The target is a HAD-like domain-containing protein from Brockvirinae.

Target sequence: MKDLSKCKYIAIDFDDTIVRSEFPNIVGLQPHAKEVINSLYKSGKQILIWTCREGEELEQAKSFLAECGINYHYINENHPDLMKAYGNNSRKLGADVYIDDKGHTTEYVNWREILKQFLGGKAHE

Starting minibinder sequence: GVTEDDVMFGQHELEMKYFRPYAESHAKEVKGMSPNSPEFKAKFAEFKRAKRAFRERTRPIVIAALRAAQQ

Predicted starting complex, target first:
């Protein structure tokens, strides 16, 4: 397991990760997704959104993120810093970690547990 | 060893290349359908099955490719 507290570039899937979807329809936010993503953003992490959405569906996702007040740096593109480091590999998103729904049967992501892992697992209180 | 992060990156790359066209076709097909309609619900169930099947099919392929590359 990668030490998440040292990850700077965080790639996050949109459908069934940030939101619950009935693709292409957005049903609503996953529990605590806004709180955690914005906390990571404020802490200095680079938030890169990876999604299979394109065209109108991608614009729908961007509008939803803006309306919800979810902060991110890039969507469906490599961070400029990573492109310099990796030599412009157009098919590889150069993130330190990729957050998604982890499979085919999970209906939601435990965002608060993910945040704890970024804090180094110091949840002993 | 092959890490879960490497597998997830590889599967995402295949999704962007091979699953994304299906997702776009599905989005066009259901455009204008009410989200509560039986027709939309059936199409979305089909979409979910297709996405699950795609991930299940591609996972061992990605793992095998990553292991071969470790030679």
């Amino acid at each position: 397991m990668k030490d998440l507290s040292k990850c700077k570039y965080i790639a996050i899937d949109f459908d069934d990760t940030i939101v619950r979807s009935e693709f292409p329809n957005i049903v609503g936010l996953q529990p605590h997704a806004k709180e955690v993503i914005n906390s990571l953003y404020k802490s200095g992490k680079q938030i890169l959104i990876w999604t299979c959405r394109e065209g109108e569906e991608l614009e729908q996702a961007k509008s939803f993120l803006a309306e919800c007040g979810i902060n991110y740096h890039y969507i469906n593109e490599n961070h400029p810093d990573l492109m310099k480091a990796y030599g412009n590999n157009s098919r590889k998103l150069g993130a330190d970690v990729y957050i998604d729904d982890k499979g085919h049967t999970t209906e939601y992501v435990n965002w608060r547990e993910i945040l704890k892992q970024f804090l180094g697992g110091k949840a002993h209180e | 060893g092959v890490t879960e992060d490497d597998v997830m990156f590889g599967q995402h790359e295949l999704e962007m290349k091979y699953f994304r066209p299906y997702a776009e076709s599905h989005a066009k097909e259901v455009k204008g359908m009410s989200p509560n309609s039986p027709e939309f619900k059936a199409k979305f169930a089909e979409f979910k099955r297709a996405k699950r099947a795609f991930r299940e099919r591609t996972r061992p392929i990605v793992i095998a490719a990553l292991r071969a590359a470790q030679q």

All structures and binding outcomes described here were predicted by computer, and none was measured.

## Trial 1: Phe9Met

Phe9, in the binder's first helix, lay against the target's Trp50, Ala95 and Tyr98. Replacing it with methionine left predicted affinity about the same, so the starting design remained the parent, the best design so far and the basis for the next trial. Met9 kept Ala95 and Tyr98 but lost Trp50, which suggested that this patch did not require an aromatic ring.

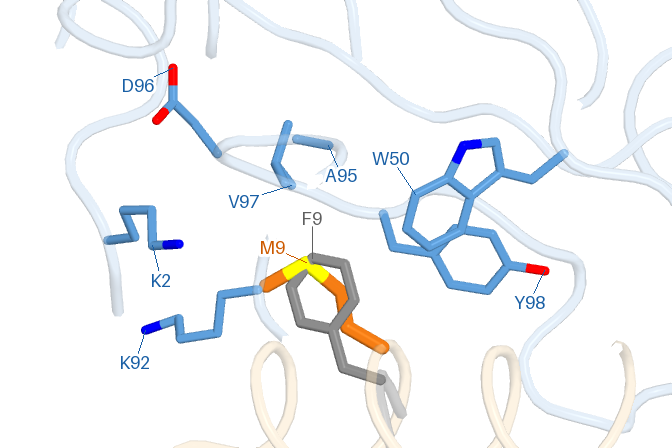
Phe9Met, with the old side chain in gray, the new one in orange, and target residues including Trp50, Ala95 and Tyr98 in blue. Throughout, dashed lines are the polar contacts of just the one model drawn; the text goes by what most predictions agree on, which may be fewer bonds.

## Trial 2: Phe44Arg

Arginine replaced Phe44, a second-helix residue that rested on the target's Glu22 and Phe23. Predicted affinity fell steeply, and the parent was kept. The model could not place this variant reliably, so its contacts were unknown. Although arginine can pair with glutamate, a flexible, charged side chain was probably a poor substitute for the ring's flat, nonpolar surface.

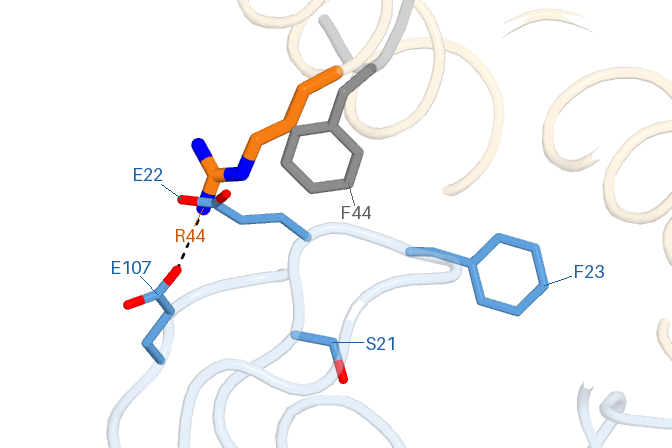
Phe44Arg beside the target's Ser21, Glu22 and Phe23.

## Trial 3: Phe9Leu

The binder's Phe9, which touched the target's Trp50, Ala95 and Tyr98, was next changed to leucine. By the model, the variant was about as likely to bind as the parent, and it was not adopted. Leu9 held on to Trp50 and Tyr98 and gave up Ala95. Covering part of this patch again seemed sufficient.

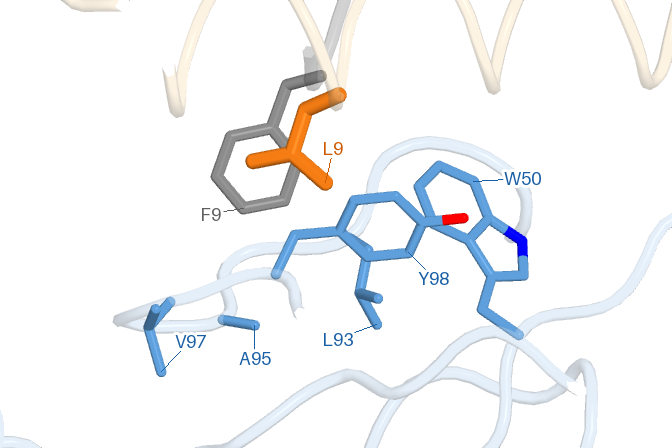
Phe9Leu among the target's Trp50, Ala95, Val97 and Tyr98.

## Trial 4: Met16Ile/His26Tyr/Phe40Tyr

Three binder residues changed together. Met16 had touched the target's Thr51 and Cys52, His26 had leaned on the target's Phe23 and hydrogen-bonded to its backbone, and Phe40 had met the target's Glu22. The combination was computed to be strongly unfavorable and was dropped. No dependable bound arrangement emerged. A branched isoleucine or a bulkier tyrosine may have fitted badly, but the loss could not be assigned to any one replacement.

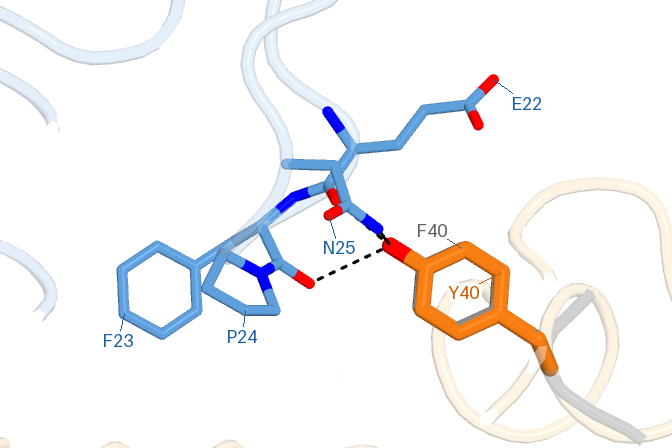
Phe40Tyr with the target's Glu22, Phe23, Pro24 and Asn25.

## Trial 5: Phe9Gln

Polar glutamine took the place of the binder's Phe9 against the target's Trp50, Ala95 and Tyr98. Predicted affinity hardly moved, and the parent stayed. Gln9 touched Ala95 and Tyr98 and hydrogen-bonded to the Ala95 backbone, while the binder's Asp5 gained contact with the target's Val97. These additions may have offset the loss of nonpolar surface.

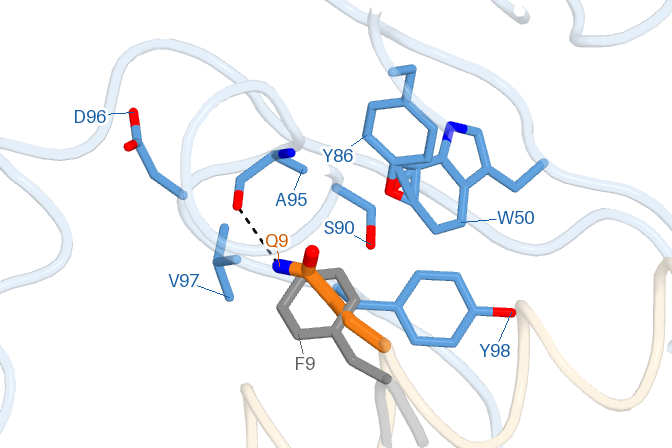
Phe9Gln near the target's Trp50, Ala95, Val97 and Tyr98.

## Trial 6: Arg20Val

Arg20, in the binder's first helix, hydrogen-bonded to the backbone of the target's Thr51 and Cys52 and lay along Glu54 of the same loop, forming a salt bridge with it. With valine there, predicted affinity was far lower, and the replacement was discarded. The model gave no trustworthy complex. Valine is short and has no side-chain hydrogen-bond donors, so it presumably could not hold this loop.

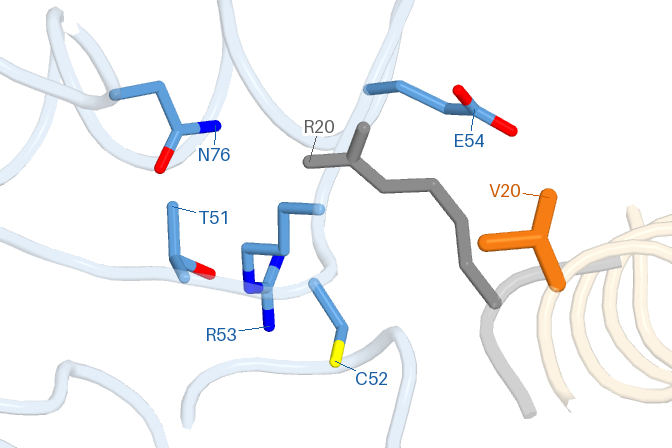
Arg20Val, laid onto the parent's pose, with the target's Thr51, Cys52 and Glu54.

## Trial 7: Phe40Val

The binder's Phe40, which reached the target's Glu22 from the second helix, was shortened to valine. The change was computed to be roughly neutral and was not carried forward. Val40 made no lasting contact with the target. The binder's Arg20 also lost its bond to the target's Thr51, and the binder's Phe44 slipped off the target's Phe23. New salt bridges, from the binder's Lys31 and Lys48 to the target's Glu57 and Asp16 respectively, may have compensated.

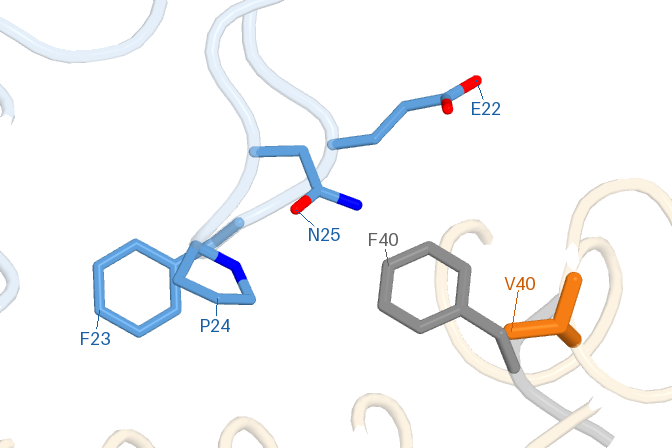
Phe40Val next to the target's Glu22, Phe23 and Pro24.

## Trial 8: Glu24Arg

Glu24, in the binder's first helix, sat close to another negative charge, the target's Glu54. When it became arginine, predicted affinity rose, and the variant became the parent. Arg24 formed a salt bridge with Glu54. The likely reason for the gain was that one replacement both removed a repulsion and added an attraction.

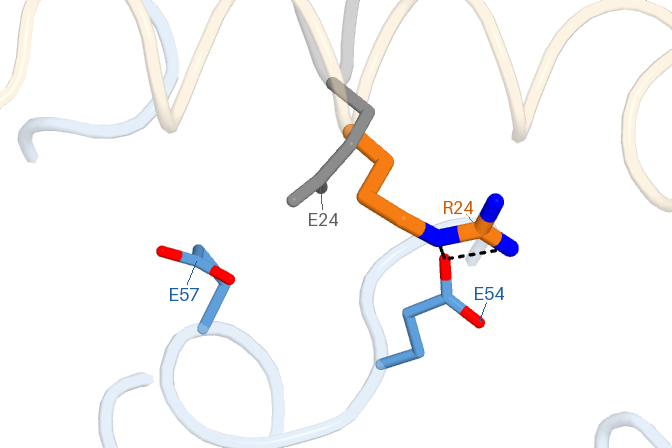
Glu24Arg with the target's Glu54 and Glu57.

## Trial 9: Phe44His

Histidine replaced the binder's Phe44 over the target's Glu22 and Phe23. The variant was less likely to bind, by the model, and was set aside. His44 kept Glu22 but lost Phe23, while the binder's Arg55 gained contact with the target's Gly103. Together with Phe44Arg, this suggested a preference for a nonpolar ring. The missing Phe23 contact was probably not the whole explanation, since trial 7 had lost it without penalty.

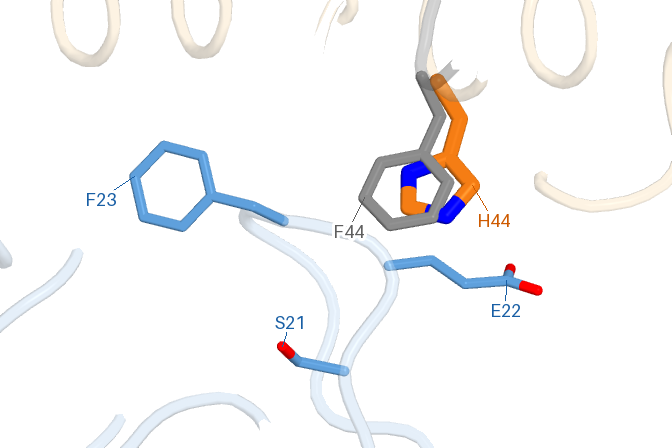
Phe44His alongside the target's Ser21, Glu22 and Phe23.

## Trial 10: Arg20Ile

In the current parent, the binder's Arg20 bonded to the backbone of the target's Thr51 and Cys52, lay against Cys52 and Glu54, and paired with the Glu54 charge. Isoleucine here was computed to be unfavorable and was not kept. Ile20 still touched Cys52 and Glu54 but made none of the polar bonds, implying that packing alone could not do the arginine's job.

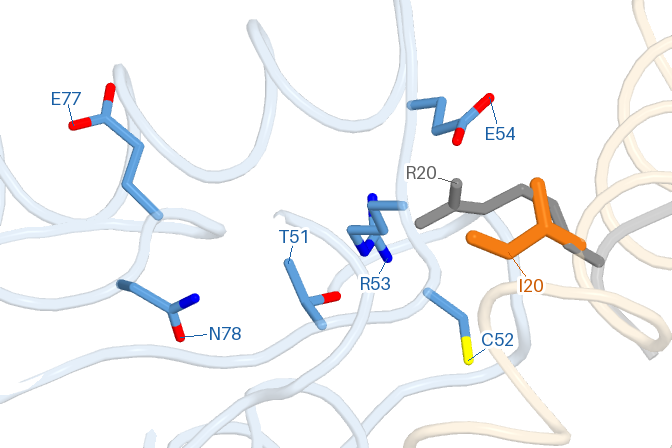
Arg20Ile by the target's Thr51, Cys52, Arg53 and Glu54.

## Trial 11: Ala69His

Ala69, near the end of the binder's second helix, had no persistent contact with the target. Changing it to histidine left predicted affinity essentially unchanged, and the parent stood. His69 found no steady partner either, as might be expected of a position outside the interface.

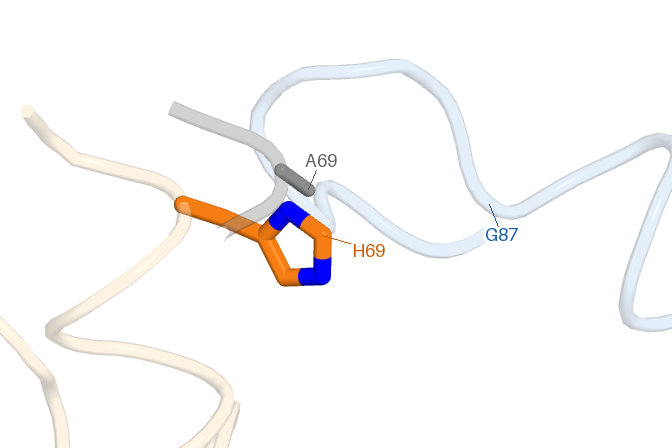
Ala69His, shown with the target's Gly87.

## Trial 12: Met8Gln

Glutamine replaced the binder's Met8, a first-helix residue resting on the target's Tyr98. The variant was about as likely to bind, by the model, so Met8 stayed. Gln8 touched both Tyr98 and the target's Lys102, while the binder's Arg55 lost its salt bridge to the target's Asp101. A polar side chain of similar length apparently served just as well here.

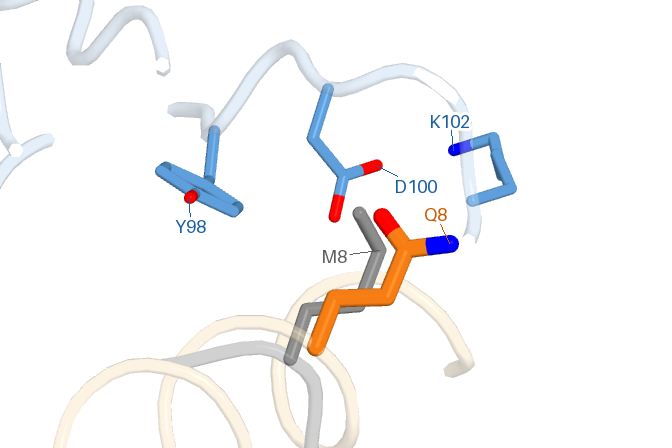
Met8Gln near the target's Tyr98, Asp100 and Lys102.

## Trial 13: Arg20Met

The binder's Arg20, with its hydrogen bonds to the target's Thr51 and Cys52 and its salt bridge to Glu54, was changed to methionine. Predicted affinity fell, and the parent was retained. Met20 touched only Cys52, and the binder's Phe9 lost a contact with the target's Val97. Valine, isoleucine and methionine differ in shape but all lack arginine's charged, hydrogen-bonding tip, the likeliest common cause of their losses.

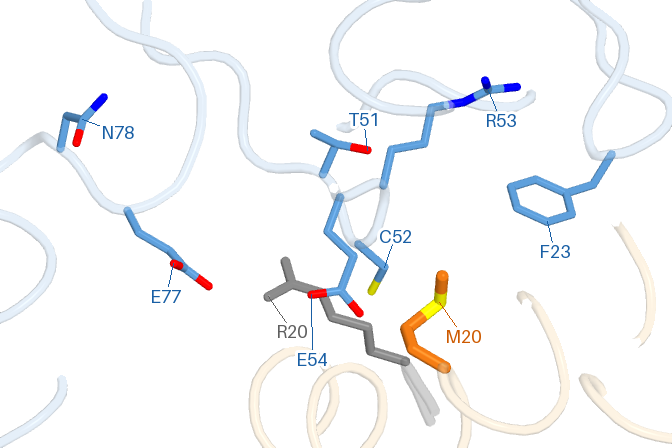
Arg20Met with the target's Thr51, Cys52 and Glu54.

## Trial 14: Glu15Arg

Glu15, in the binder's first helix, formed a salt bridge with the target's Lys102. Reversing its charge with arginine was computed to be favorable, and the new parent carried Glu15Arg/Glu24Arg. Arg15 lay against the target's Cys52 and hydrogen-bonded to the target's Tyr98. Meanwhile, the binder's His12 lost its hydrogen bond and packing with Tyr98, and the binder's Arg55 lost its bridge to the target's Asp101. This exchange of contacts did not clearly explain the gain, though a positive charge may have suited the target's nearby aspartates.

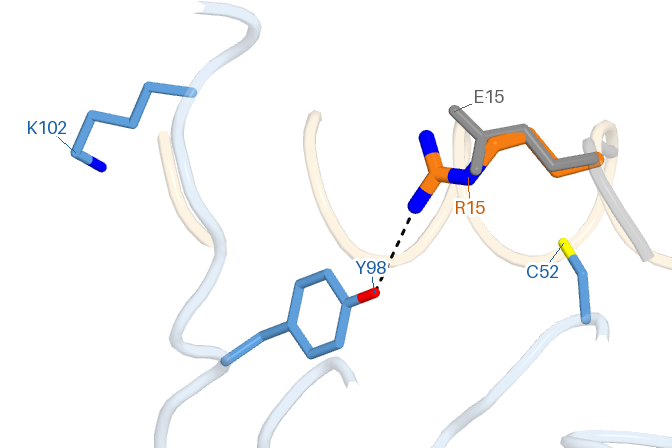
Glu15Arg among the target's Cys52, Tyr98 and Lys102.

## Trial 15: His12Gln

His12, in the binder's first helix, leaned on the target's Trp50. With glutamine in its place, predicted affinity stayed level, and the parent did not change. Gln12 hydrogen-bonded to the Trp50 backbone and to the target's Tyr98, against which it also packed. The binder's Met8 and Met16 gained contacts with the target's Lys102 and Trp50, respectively. The binder's Arg15 traded its Tyr98 bond for a salt bridge to the target's Asp100, and the binder's Arg20 lost its bridge to the target's Glu54. Gains and losses may have cancelled.

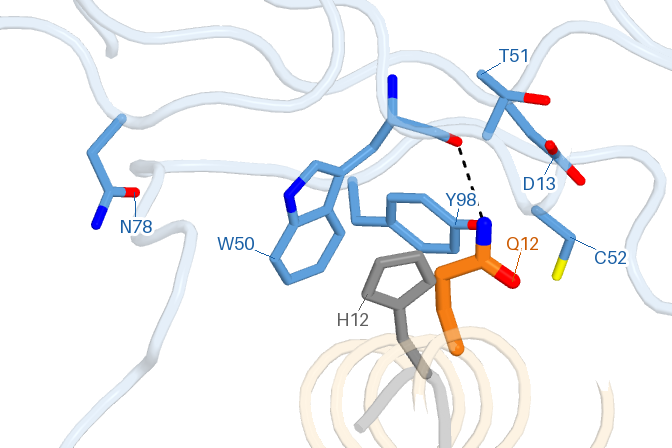
His12Gln beside the target's Asp13, Trp50 and Tyr98.

## Trial 16: Asp5Asn/Phe9Met/His12Gln

Three replacements were made in the binder's first helix. Asp5 had formed a salt bridge with the target's Lys2, Phe9 had covered the target's Trp50, Ala95, Val97 and Tyr98, and His12 had touched the same tryptophan. Predicted affinity was higher than the parent's, and all three were kept.

Asn5 gave up the salt bridge, rested on Val97 and hydrogen-bonded to the Tyr98 backbone. Met9 retained the phenylalanine's partners. Gln12 repeated its contacts from trial 15, adding packing against Trp50 and a hydrogen bond to the target's Asp13, and the surrounding contacts shifted as in that trial. Phe9Met and His12Gln had each been neutral alone, the former in an earlier parent, but Asp5Asn was never isolated. The gain could therefore have come from Asn5 or from the way the replacements fitted together.

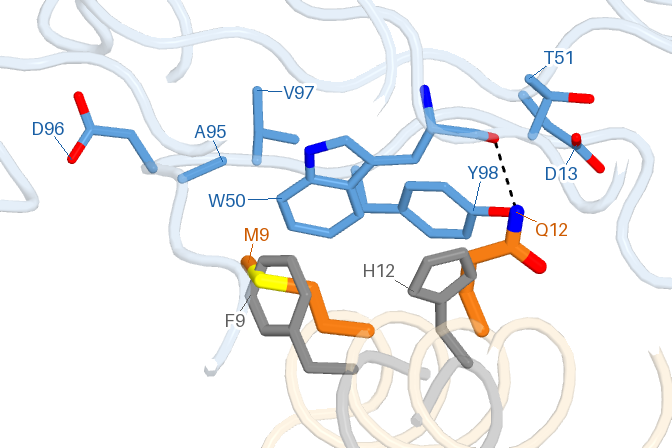
Phe9Met/His12Gln with the target's Asp13, Trp50, Ala95, Val97 and Tyr98.

The best design overall carried Asp5Asn/Phe9Met/His12Gln/Glu15Arg/Glu24Arg. Its predicted affinity was far higher than that of the starting design, and its interface was modelled with confidence.

Final sequence: GVTENDVMMGQQELRMKYFRPYARSHAKEVKGMSPNSPEFKAKFAEFKRAKRAFRERTRPIVIAALRAAQQ

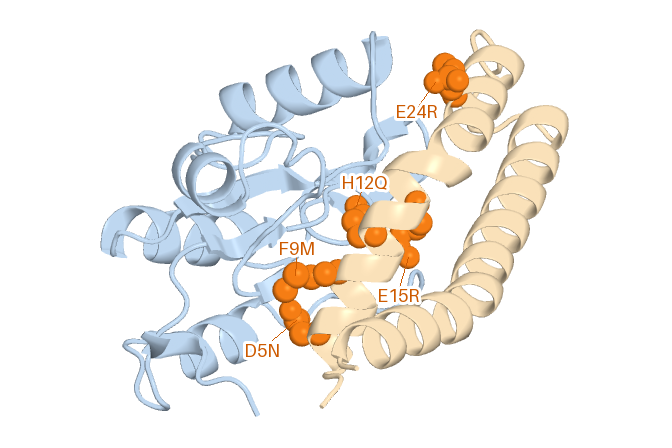
The whole final complex, with the target in pale blue, the binder in pale orange and the side chains that differ from the start as orange spheres.

The predictions favored a binder with arginines at positions 15, 20 and 24 of its first helix. In the final model, Arg15 and Arg24 paired with the target's Asp100 and Glu54, and both were preferred to glutamate. Arg20 held the backbone of the target's Thr51 and Cys52. This hydrogen bonding probably mattered more than its salt bridge, which the best design lacked.

Around the target's Trp50 and Tyr98, the favored combination placed hydrogen-bonding amides at binder positions 5 and 12, with methionine at 9. The target's Phe23 was surrounded by the binder's Ala23, His26, Phe44 and Phe47, and position 44 did best with its nonpolar aromatic ring. Binder positions 8, 9, 40 and 69 tolerated the single replacements tried. By the model, the things to avoid were nonpolar side chains at 20, polar or charged ones at 44, acidic ones at 15 and 24, and the Met16Ile/His26Tyr/Phe40Tyr combination.